# Building a Grip on a Bacterial Phosphatase, One Mutation at a Time

The surface in question has two characters. Its middle is greasy and aromatic, built mostly from loops, and its edges carry many acidic side chains. The target is a bacterial protein-tyrosine-phosphatase, an enzyme of the family that removes phosphate from tyrosine side chains. The binder is a small helical protein of 67 residues.

Target sequence: MGRHVLFVCTGNLCRSPLAEGILRKLLADRGINSIKVSSAGTFALTGWPAAELALEVAFHHKVDISSHRSRPISRELLDAADLVIGMERDHIIESNVVVKDGCGKYCLLSDFGPAHSRGREIEDPYGAPFDYFVSAYREIERHVEALLDHLVEHWGLNMPTDR

Starting binder sequence: QRYLSEAEKEFKAFIARYFGEEFAADFDFDDSESLRMLFKSIDPKDYEEFLKYYNEYKRELREERRR

The predicted pose of the binder on its target:
């Protein structure tokens, strides 16, 4: 039975498409096919590509988000997800306005990783120089790696074909 | 404090230029429904500029909360 991770940021142009692309790449690298990964924005337009500098920083890391198209959060998306991961506390707040979290599945990306970094928000690099996108990418990647470790451990994502 | 006021003033000024001063004067920056309606009303060609002003306002709020 497949599980679904939904990343949420504001515009669905930078942070959540990067997180989505990074997790997809890491899952593919490990041969894990059982997790659906998607993203949305609390105040996103529909159908926009990722920001140019997000595409560029992703490209430098061999993460392909070129087919990404922005979309707003919705009841359907929030209900379908097993884990809803925001970049900022406001993303959690806005998701709760759309669908109240009755299951405890809304959390921050920074909740994954060392305790000293827990609760840190990941600032939107949109409108800033490329170095800000590089910094955001690295921070997101670190926490997405920790997220993957969490998912492997708690969702039983072992590779069953190893015999 | 004054820095938070400046970013809020610039965001409000942008809203006033785009939607008119009466709309901006009554706009509640802390109301999620009002923000959602605002974002849906922005012409796509102006969305990116709007997002930049919104992000600056949010950045100052975040820095204030860290204190």
């Amino acid at each position: 039975m497949g599980r679904h991770v939904l990343f949420v940021c504001t515009g669905n142009l930078c942070r959540s498409p990067l997180a989505e692309g990074i997790l997809r790449k890491l899952l593919a690298d490990r041969g894990i096919n059982s997790i659906k990964v998607s993203s949305a924005g609390t105040f996103a337009l529909t159908g926009w590509p990722a920001a140019e500098l997000a595409l560029e920083v992703a490209f430098h890391h061999k993460v392909d988000i070129s087919s990404h198209r922005s979309r707003p959060i919705s009841r359907e998306l929030l209900d379908a997800a097993d884990l809803v991961i925001g970049m900022e506390r406001d993303h959690i707040i806005e998701s709760n306005v759309v669908v109240k979290d009755g299951c405890g599945k809304y959390c921050l990306l920074s909740d994954f990783g060392p305790a000293h970094s827990r609760g840190r928000e990941i600032e939107d690099p949109y409108g800033a120089p490329f170095d800000y996108f590089v910094s955001a990418y690295r921070e997101i990647e670190r926490h997405v790696e920790a997220l993957l470790d969490h998912l492997v451990e708690h969702w039983g994502l072992n590779m069953p074909t190893d015999r | 404090q004054r820095y938070l006021s400046e970013a809020e003033k610039e965001f409000k000024a942008f809203i006033a230029r785009y939607f008119g001063e009466e709309f901006a004067a009554d706009f509640d920056f802390d109301d999620s429904e009002s923000l959602r309606m605002l974002f849906k009303s922005i012409d796509p060609k102006d969305y990116e500029e709007f997002l930049k002003y919104y992000n600056e306002y949010k950045r100052e709020l975040r820095e204030e909360r860290r204190r």

On the target, F43, L45, W48 and Y126 formed the greasy middle, with T10, G11 and L13 in a loop nearby. E88, D90, E94, E123 and D124 supplied negative charge around it. The starting binder met this surface with its third and fourth helices. L35, R36 and F39 on helix 3 and Y47 and E48 on helix 4 covered the greasy part, while K58, R59 and R62, further along helix 4, faced the acids.

The structures are predictions, and each verdict on binding was computed from them; nothing here was measured. Each mutation was made on the best design so far, called the parent, and replaced it only if it was predicted to bind better.

## Trial 1: Y47F

With Y47F, binding was predicted to weaken. The starting design remained the parent.

Position 47 sits on helix 4 of the binder. In the parent, Y47 made an H-bond to the backbone of the target's F43 and packed against L45. Phenylalanine keeps the aromatic ring but has no hydroxyl, so it cannot make that H-bond, which may account for some of the loss. The model gave no reliable placement for F47, so its own contacts are unknown.

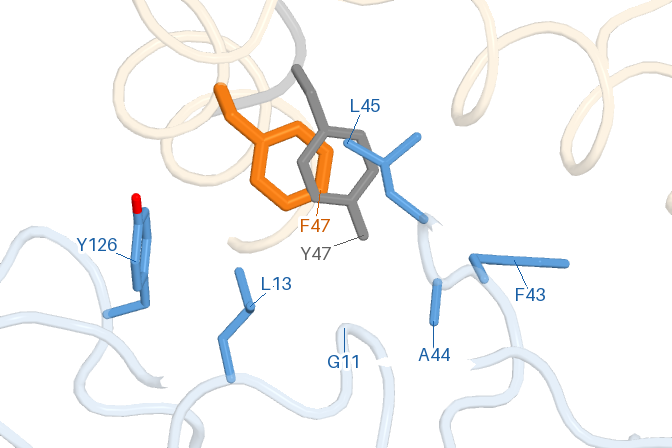
Y47F, with the old side chain in gray, the new one in orange and target residues G11, L13, F43, A44, L45 and Y126 in blue. In every panel, a dashed line is a polar contact in that particular model; the discussion ignores those that don't recur across predictions.

## Trial 2: Y47E

Y47E was predicted to leave the binder's hold on the target much looser than the parent's. The parent did not change.

The same tyrosine was replaced, this time by a shorter, negatively charged side chain. Beside F43 and L45, a charge has little to pair with and is costly to strip of water, a likely reason for the large drop. Again, the predicted position of the new side chain was too uncertain to read contacts from.

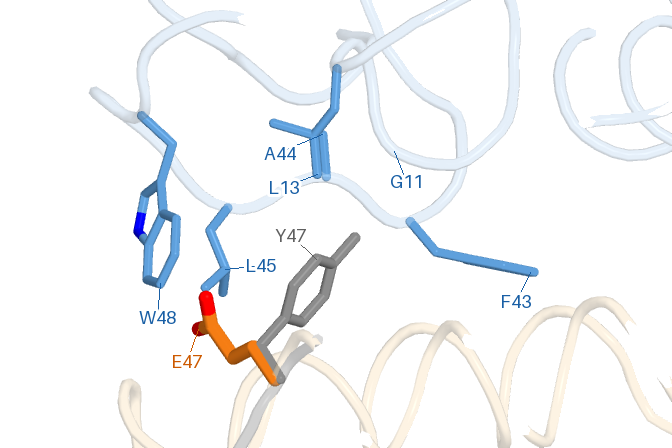
Y47E, with the variant laid onto the earlier design's pose, near target residues G11, L13, F43, A44, L45 and W48.

## Trial 3: L35M

The L35M variant probably bound the target better, by the model's estimate. It became the new parent.

L35 lies on helix 3 of the binder and had packed against the target's F43. Methionine is also nonpolar, but longer and more flexible, and M35 kept no steady contact with the target. Elsewhere, R59 lost its packing and salt bridge with E123, and R65 lost its salt bridge with E121. Every listed change is a loss, so the contacts do not explain the predicted gain.

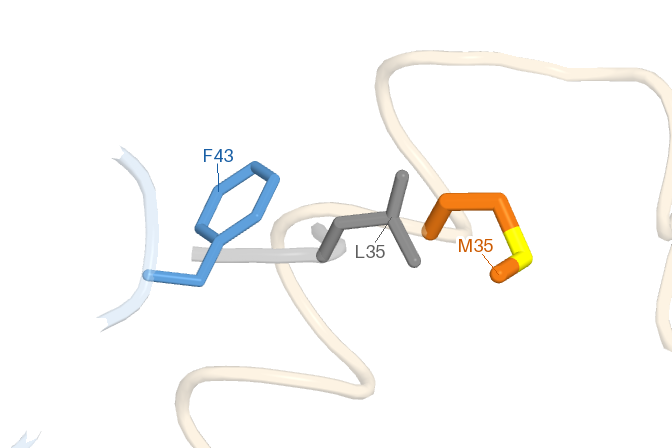
L35M, shown beside target residue F43.

## Trial 4: K58Q

If the binder was edited by K58Q, it was predicted to bind the target less strongly. The L35M design stayed as the parent.

K58, on helix 4, had formed salt bridges with two target acids, E88 and D90. Glutamine is polar but uncharged, so it cannot form a salt bridge, and Q58 showed no lasting contact with the target. The loss of a positive charge facing two negative ones is a reasonable explanation.

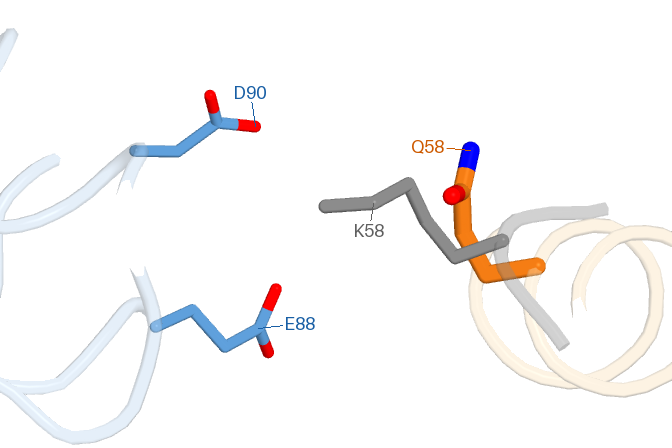
K58Q, shown beside target residues E88 and D90.

## Trial 5: R59L

The R59L form of the binder was predicted to grip the target about as tightly as the parent. With no clear gain, it was not carried forward.

In the L35M parent, R59 on helix 4 made an H-bond to the backbone of the target's D124. Leucine cannot do this, and L59 settled into no steady contact. Other parts of the interface shifted. The binder's S32 gained an H-bond to E94, M35 packed on F43 and L51 packed on T10, while F39 lost T10, P44 lost L45 and E48 lost W48. These gains and losses may have roughly cancelled.

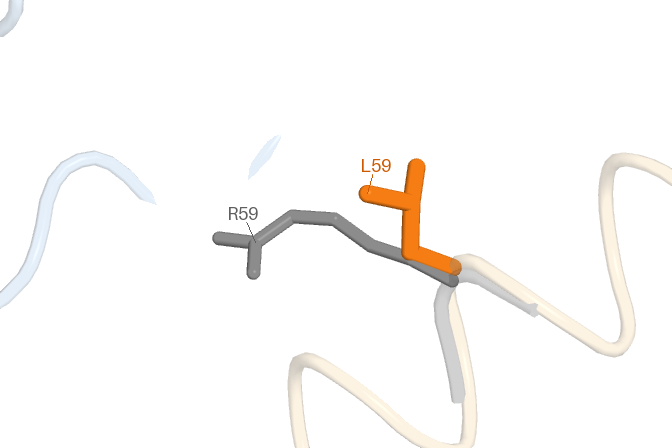
R59L, with the old binder laid onto the new pose; no target residue is close enough to be drawn.

## Trial 6: R62K

With R62K, binding was predicted to weaken. The parent was kept.

R62 sits on helix 4 among target acids. It had salt bridges with E88 and E121 and packed against E123. Lysine preserved the positive charge and both salt bridges, but not the packing on E123. Its slimmer end group may cover less of the surface than arginine's broad one.

Changes elsewhere were mixed. S32 gained an H-bond to E94 and R59 a salt bridge with E123, while F39 lost T10, P44 lost L45 and N55 lost its H-bond to the backbone of Y126.

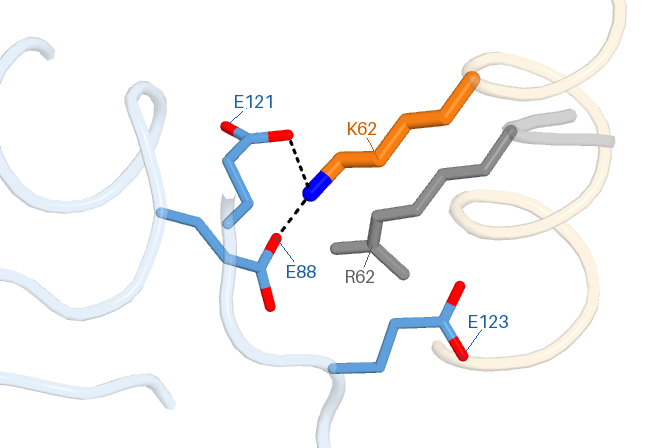
R62K, shown beside target residues E88, E121 and E123.

## Trial 7: R62M

R62M was predicted to leave the binder's hold looser than the parent's. It was set aside.

This swap at the same position removed the charge while keeping a long side chain. M62 still packed against the target's E121 and E123, but the salt bridges with E88 and E121 were gone. Beside so many acids, an uncharged side chain probably gives up useful attraction, even when it stays in touch with the surface.

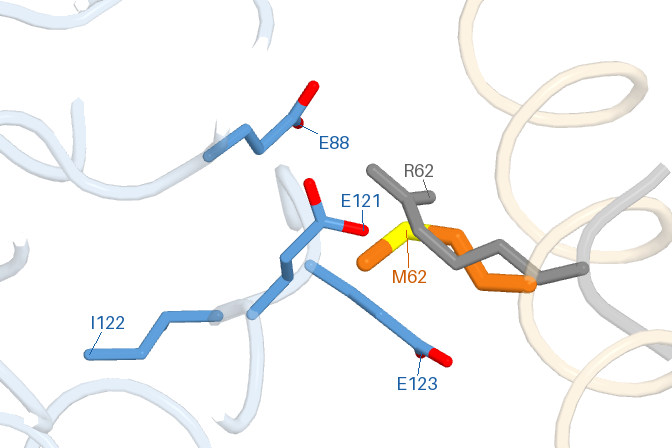
R62M, shown beside target residues E88, E121, I122 and E123.

## Trial 8: Y47H

The Y47H variant probably bound the target far worse, according to the prediction. The parent was unchanged.

In the parent, Y47 still made its H-bond to the backbone of F43 and packed on L45. Histidine is aromatic too, but smaller and more polar, which may suit this greasy spot poorly. That is tentative, since no dependable position was predicted for H47.

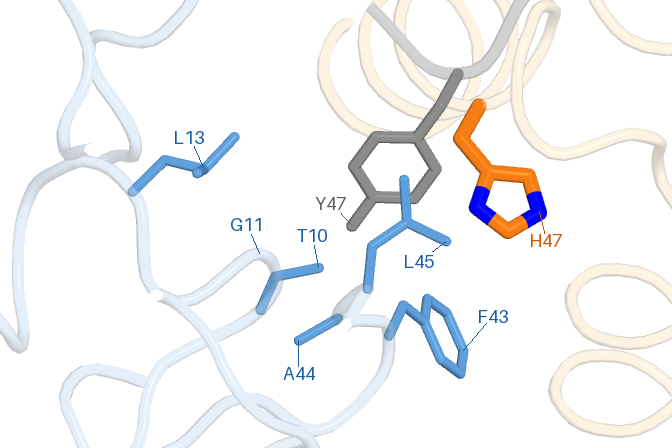
Y47H, shown beside target residues T10, G11, L13, F43, A44 and L45.

## Trial 9: F39L

If the binder was edited by F39L, it was predicted to bind the target just about as strongly. The parent stayed in place.

F39, on helix 3, had packed on the target's T10 and F43. Leucine is smaller and not aromatic, yet L39 kept its contact with F43 and lost only T10. A nonpolar side chain of either shape seems able to serve here.

The surroundings also moved: S32 gained an H-bond to E94, M35 reached F43 and Y54 reached T10. Against that, P44 lost L45, N55 lost its H-bond to the backbone of Y126 and K58 lost its salt bridge with E88.

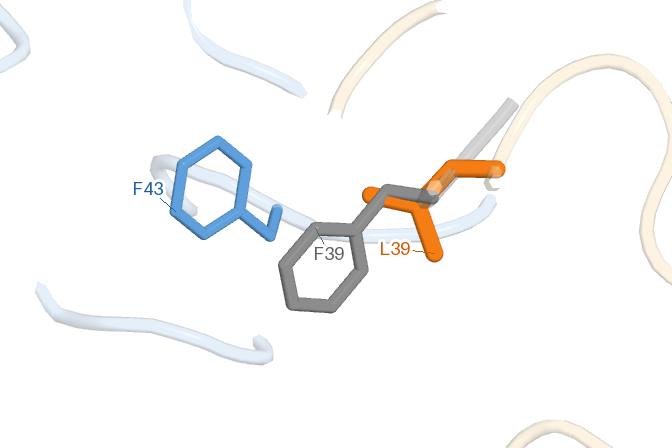
F39L, with the old binder laid onto the new pose, beside target residue F43.

## Trial 10: Y47T

The Y47T form of the binder was predicted to grip the target far less tightly. The L35M design remained the parent.

Threonine is much smaller than tyrosine and has no ring. The parent's Y47 both bonded to the backbone of F43 and packed on L45, and a short side chain may have left part of that space unfilled. The placement of T47 was not trustworthy, so this could not be checked in the model.

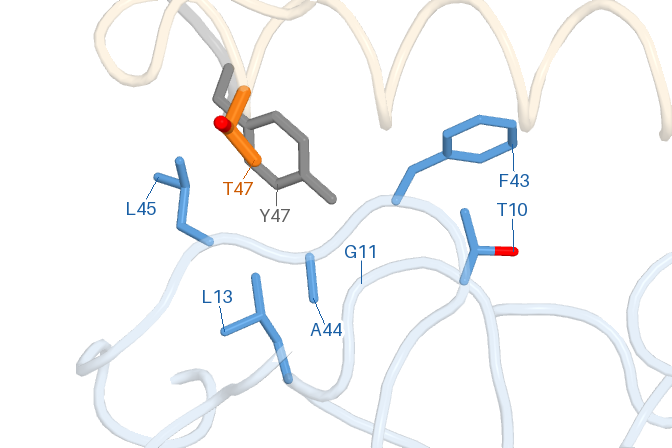
Y47T on the L35M parent, shown beside target residues T10, G11, L13, F43, A44 and L45.

## Trial 11: R62Y

With R62Y, binding was predicted to weaken greatly. The parent was kept.

Tyrosine brought a bulky ring to a position where arginine had paired with the target's E88 and E121 and packed on E123. It carries no positive charge to offer these acids, which probably counted against it. Its contacts could not be read with confidence.

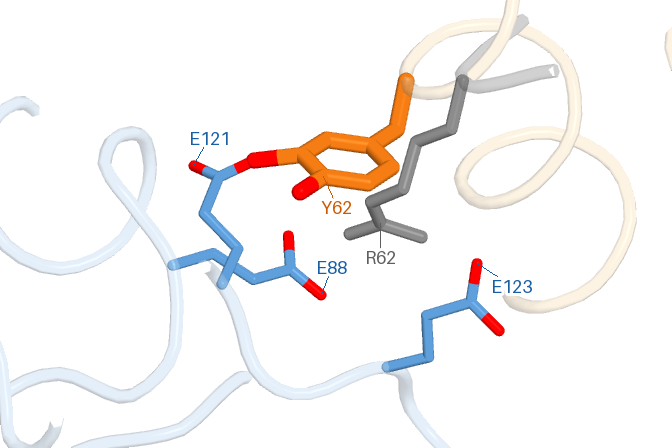
R62Y, shown beside target residues E88, E121 and E123.

## Trial 12: E48L

E48L was predicted to leave the binder's hold on the target tighter than the parent's. It was carried forward, making L35M/E48L the new parent.

E48, on helix 4, had packed on the target's W48 and Y126 and made an H-bond to Y126. Leucine gave up the H-bond but kept both packing contacts. A nonpolar side chain is likely a better match than a charged one for these two large aromatic residues.

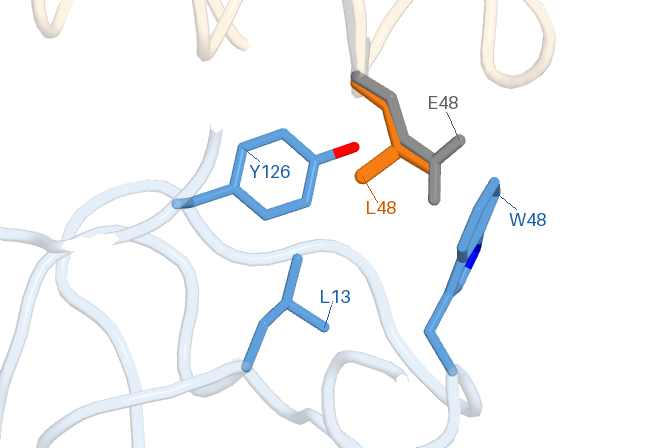
E48L, shown beside target residues L13, W48 and Y126.

## Trial 13: S32V

The S32V variant probably bound the target worse, by prediction. The parent held its place.

S32 lies on helix 3 and, in this parent, made only slight contact with the target's E94 and V97. V32 made only slight contact with E94. Valine cannot H-bond through its side chain, which may be a poor fit beside an acid, but such small contacts explain little. R59 even gained packing on Y132.

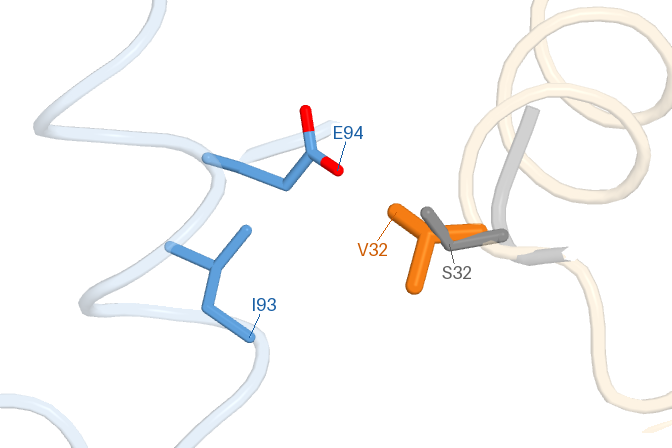
S32V, with the old binder laid onto the new pose, beside target residues I93 and E94.

## Trial 14: Y47T

If the binder was edited by Y47T, now beside L48, it was predicted to bind the target more strongly. L35M/Y47T/E48L became the new parent.

The H-bond to the backbone of F43 was lost, but T47 packed on both F43 and L45. Nearby, I42 and F50 gained packing on F43, and L48 gained packing on L45. K58 lost its salt bridge with D90. The broader nonpolar contact may have outweighed the lost polar ones.

The same mutation had been predicted to do great harm when position 48 was still glutamate. The two parents differed only there, so the effect of T47 appears to depend on its neighbor.

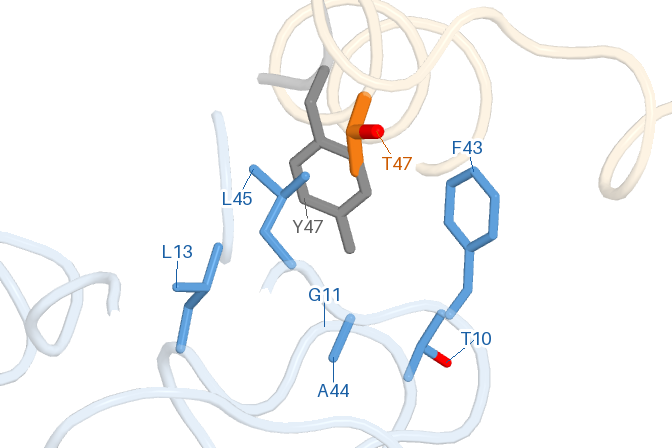
Y47T on the L35M/E48L parent, shown beside target residues T10, G11, L13, F43, A44 and L45.

## Trial 15: R62D

The R62D form of the binder was predicted to grip the target far less tightly. The parent did not change.

In this parent, R62 packed on the target's E123 and formed a salt bridge with it. Aspartate reverses the charge, so attraction probably became repulsion. No reliable pose was available for D62.

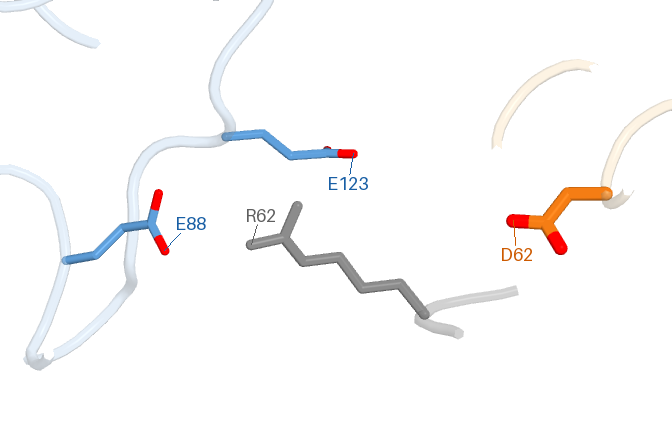
R62D, with the variant laid onto the earlier design's pose, beside target residues E88 and E123.

## Trial 16: F50L

With F50L, binding was predicted to weaken greatly. The parent was retained.

F50, on helix 4, had packed on the target's F43. L50 made no steady contact, and I42, T47 and L51 also lost their packing on F43. R36 and K40 moved onto F43 instead, and R36 also packed on E94. Leucine's smaller, non-aromatic side chain probably could not fill the place of the phenylalanine ring.

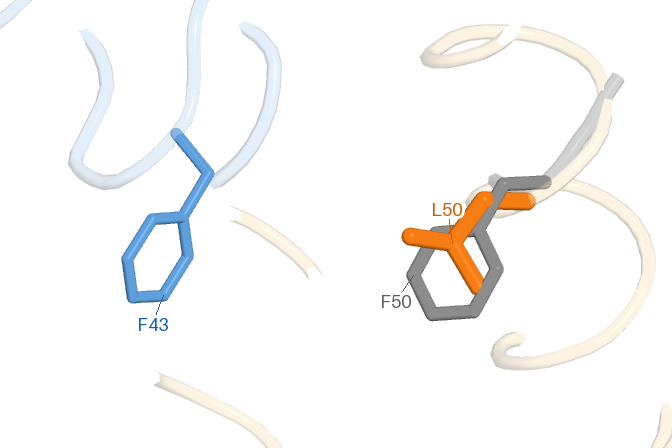
F50L, shown beside target residue F43.

## The best design

The best design overall was the one from trial 14, carrying L35M/Y47T/E48L. It was predicted to bind far better than the starting design.

Final binder sequence: QRYLSEAEKEFKAFIARYFGEEFAADFDFDDSESMRMLFKSIDPKDTLEFLKYYNEYKRELREERRR

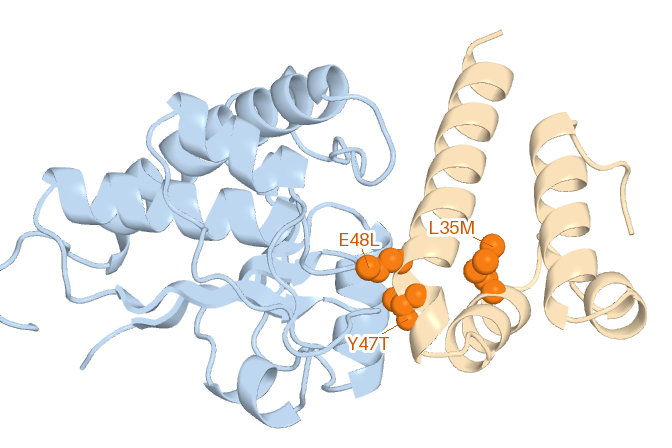
The whole final complex, with the target in pale blue, the binder in pale orange and the side chains that differ from the start as orange spheres.

## What this target wants from a binder

The predictions favor a nonpolar cluster over the target's F43, L45, W48 and Y126. In the final model, F39, I42, T47, L48, F50 and L51 supplied it. Position 48 favored leucine over glutamate. Position 50 favored phenylalanine over leucine, while position 39 tolerated either.

Position 47 needs the most care. While residue 48 was glutamate, tyrosine was favored over every replacement tried: phenylalanine, glutamate, histidine and threonine. Once residue 48 was leucine, threonine was favored over tyrosine. The two positions are best chosen together.

Around the acidic edge, the predictions favor positive charge. Arginine at 62 outperformed lysine, methionine, tyrosine and aspartate, so both its charge and its shape seem to matter. Lysine at 58 was favored over glutamine. Position 59 was more forgiving, with leucine about equal to arginine. R36 and N55 also met acids, E94 and D124, in the final model, but neither was varied.

On helix 3, methionine was favored at 35 for reasons the contacts do not show, and serine was favored over valine at 32.

The predictions advise against negative charge at 47 or 62, loss of positive charge at 58 or 62, and trimming the aromatic ring at 50.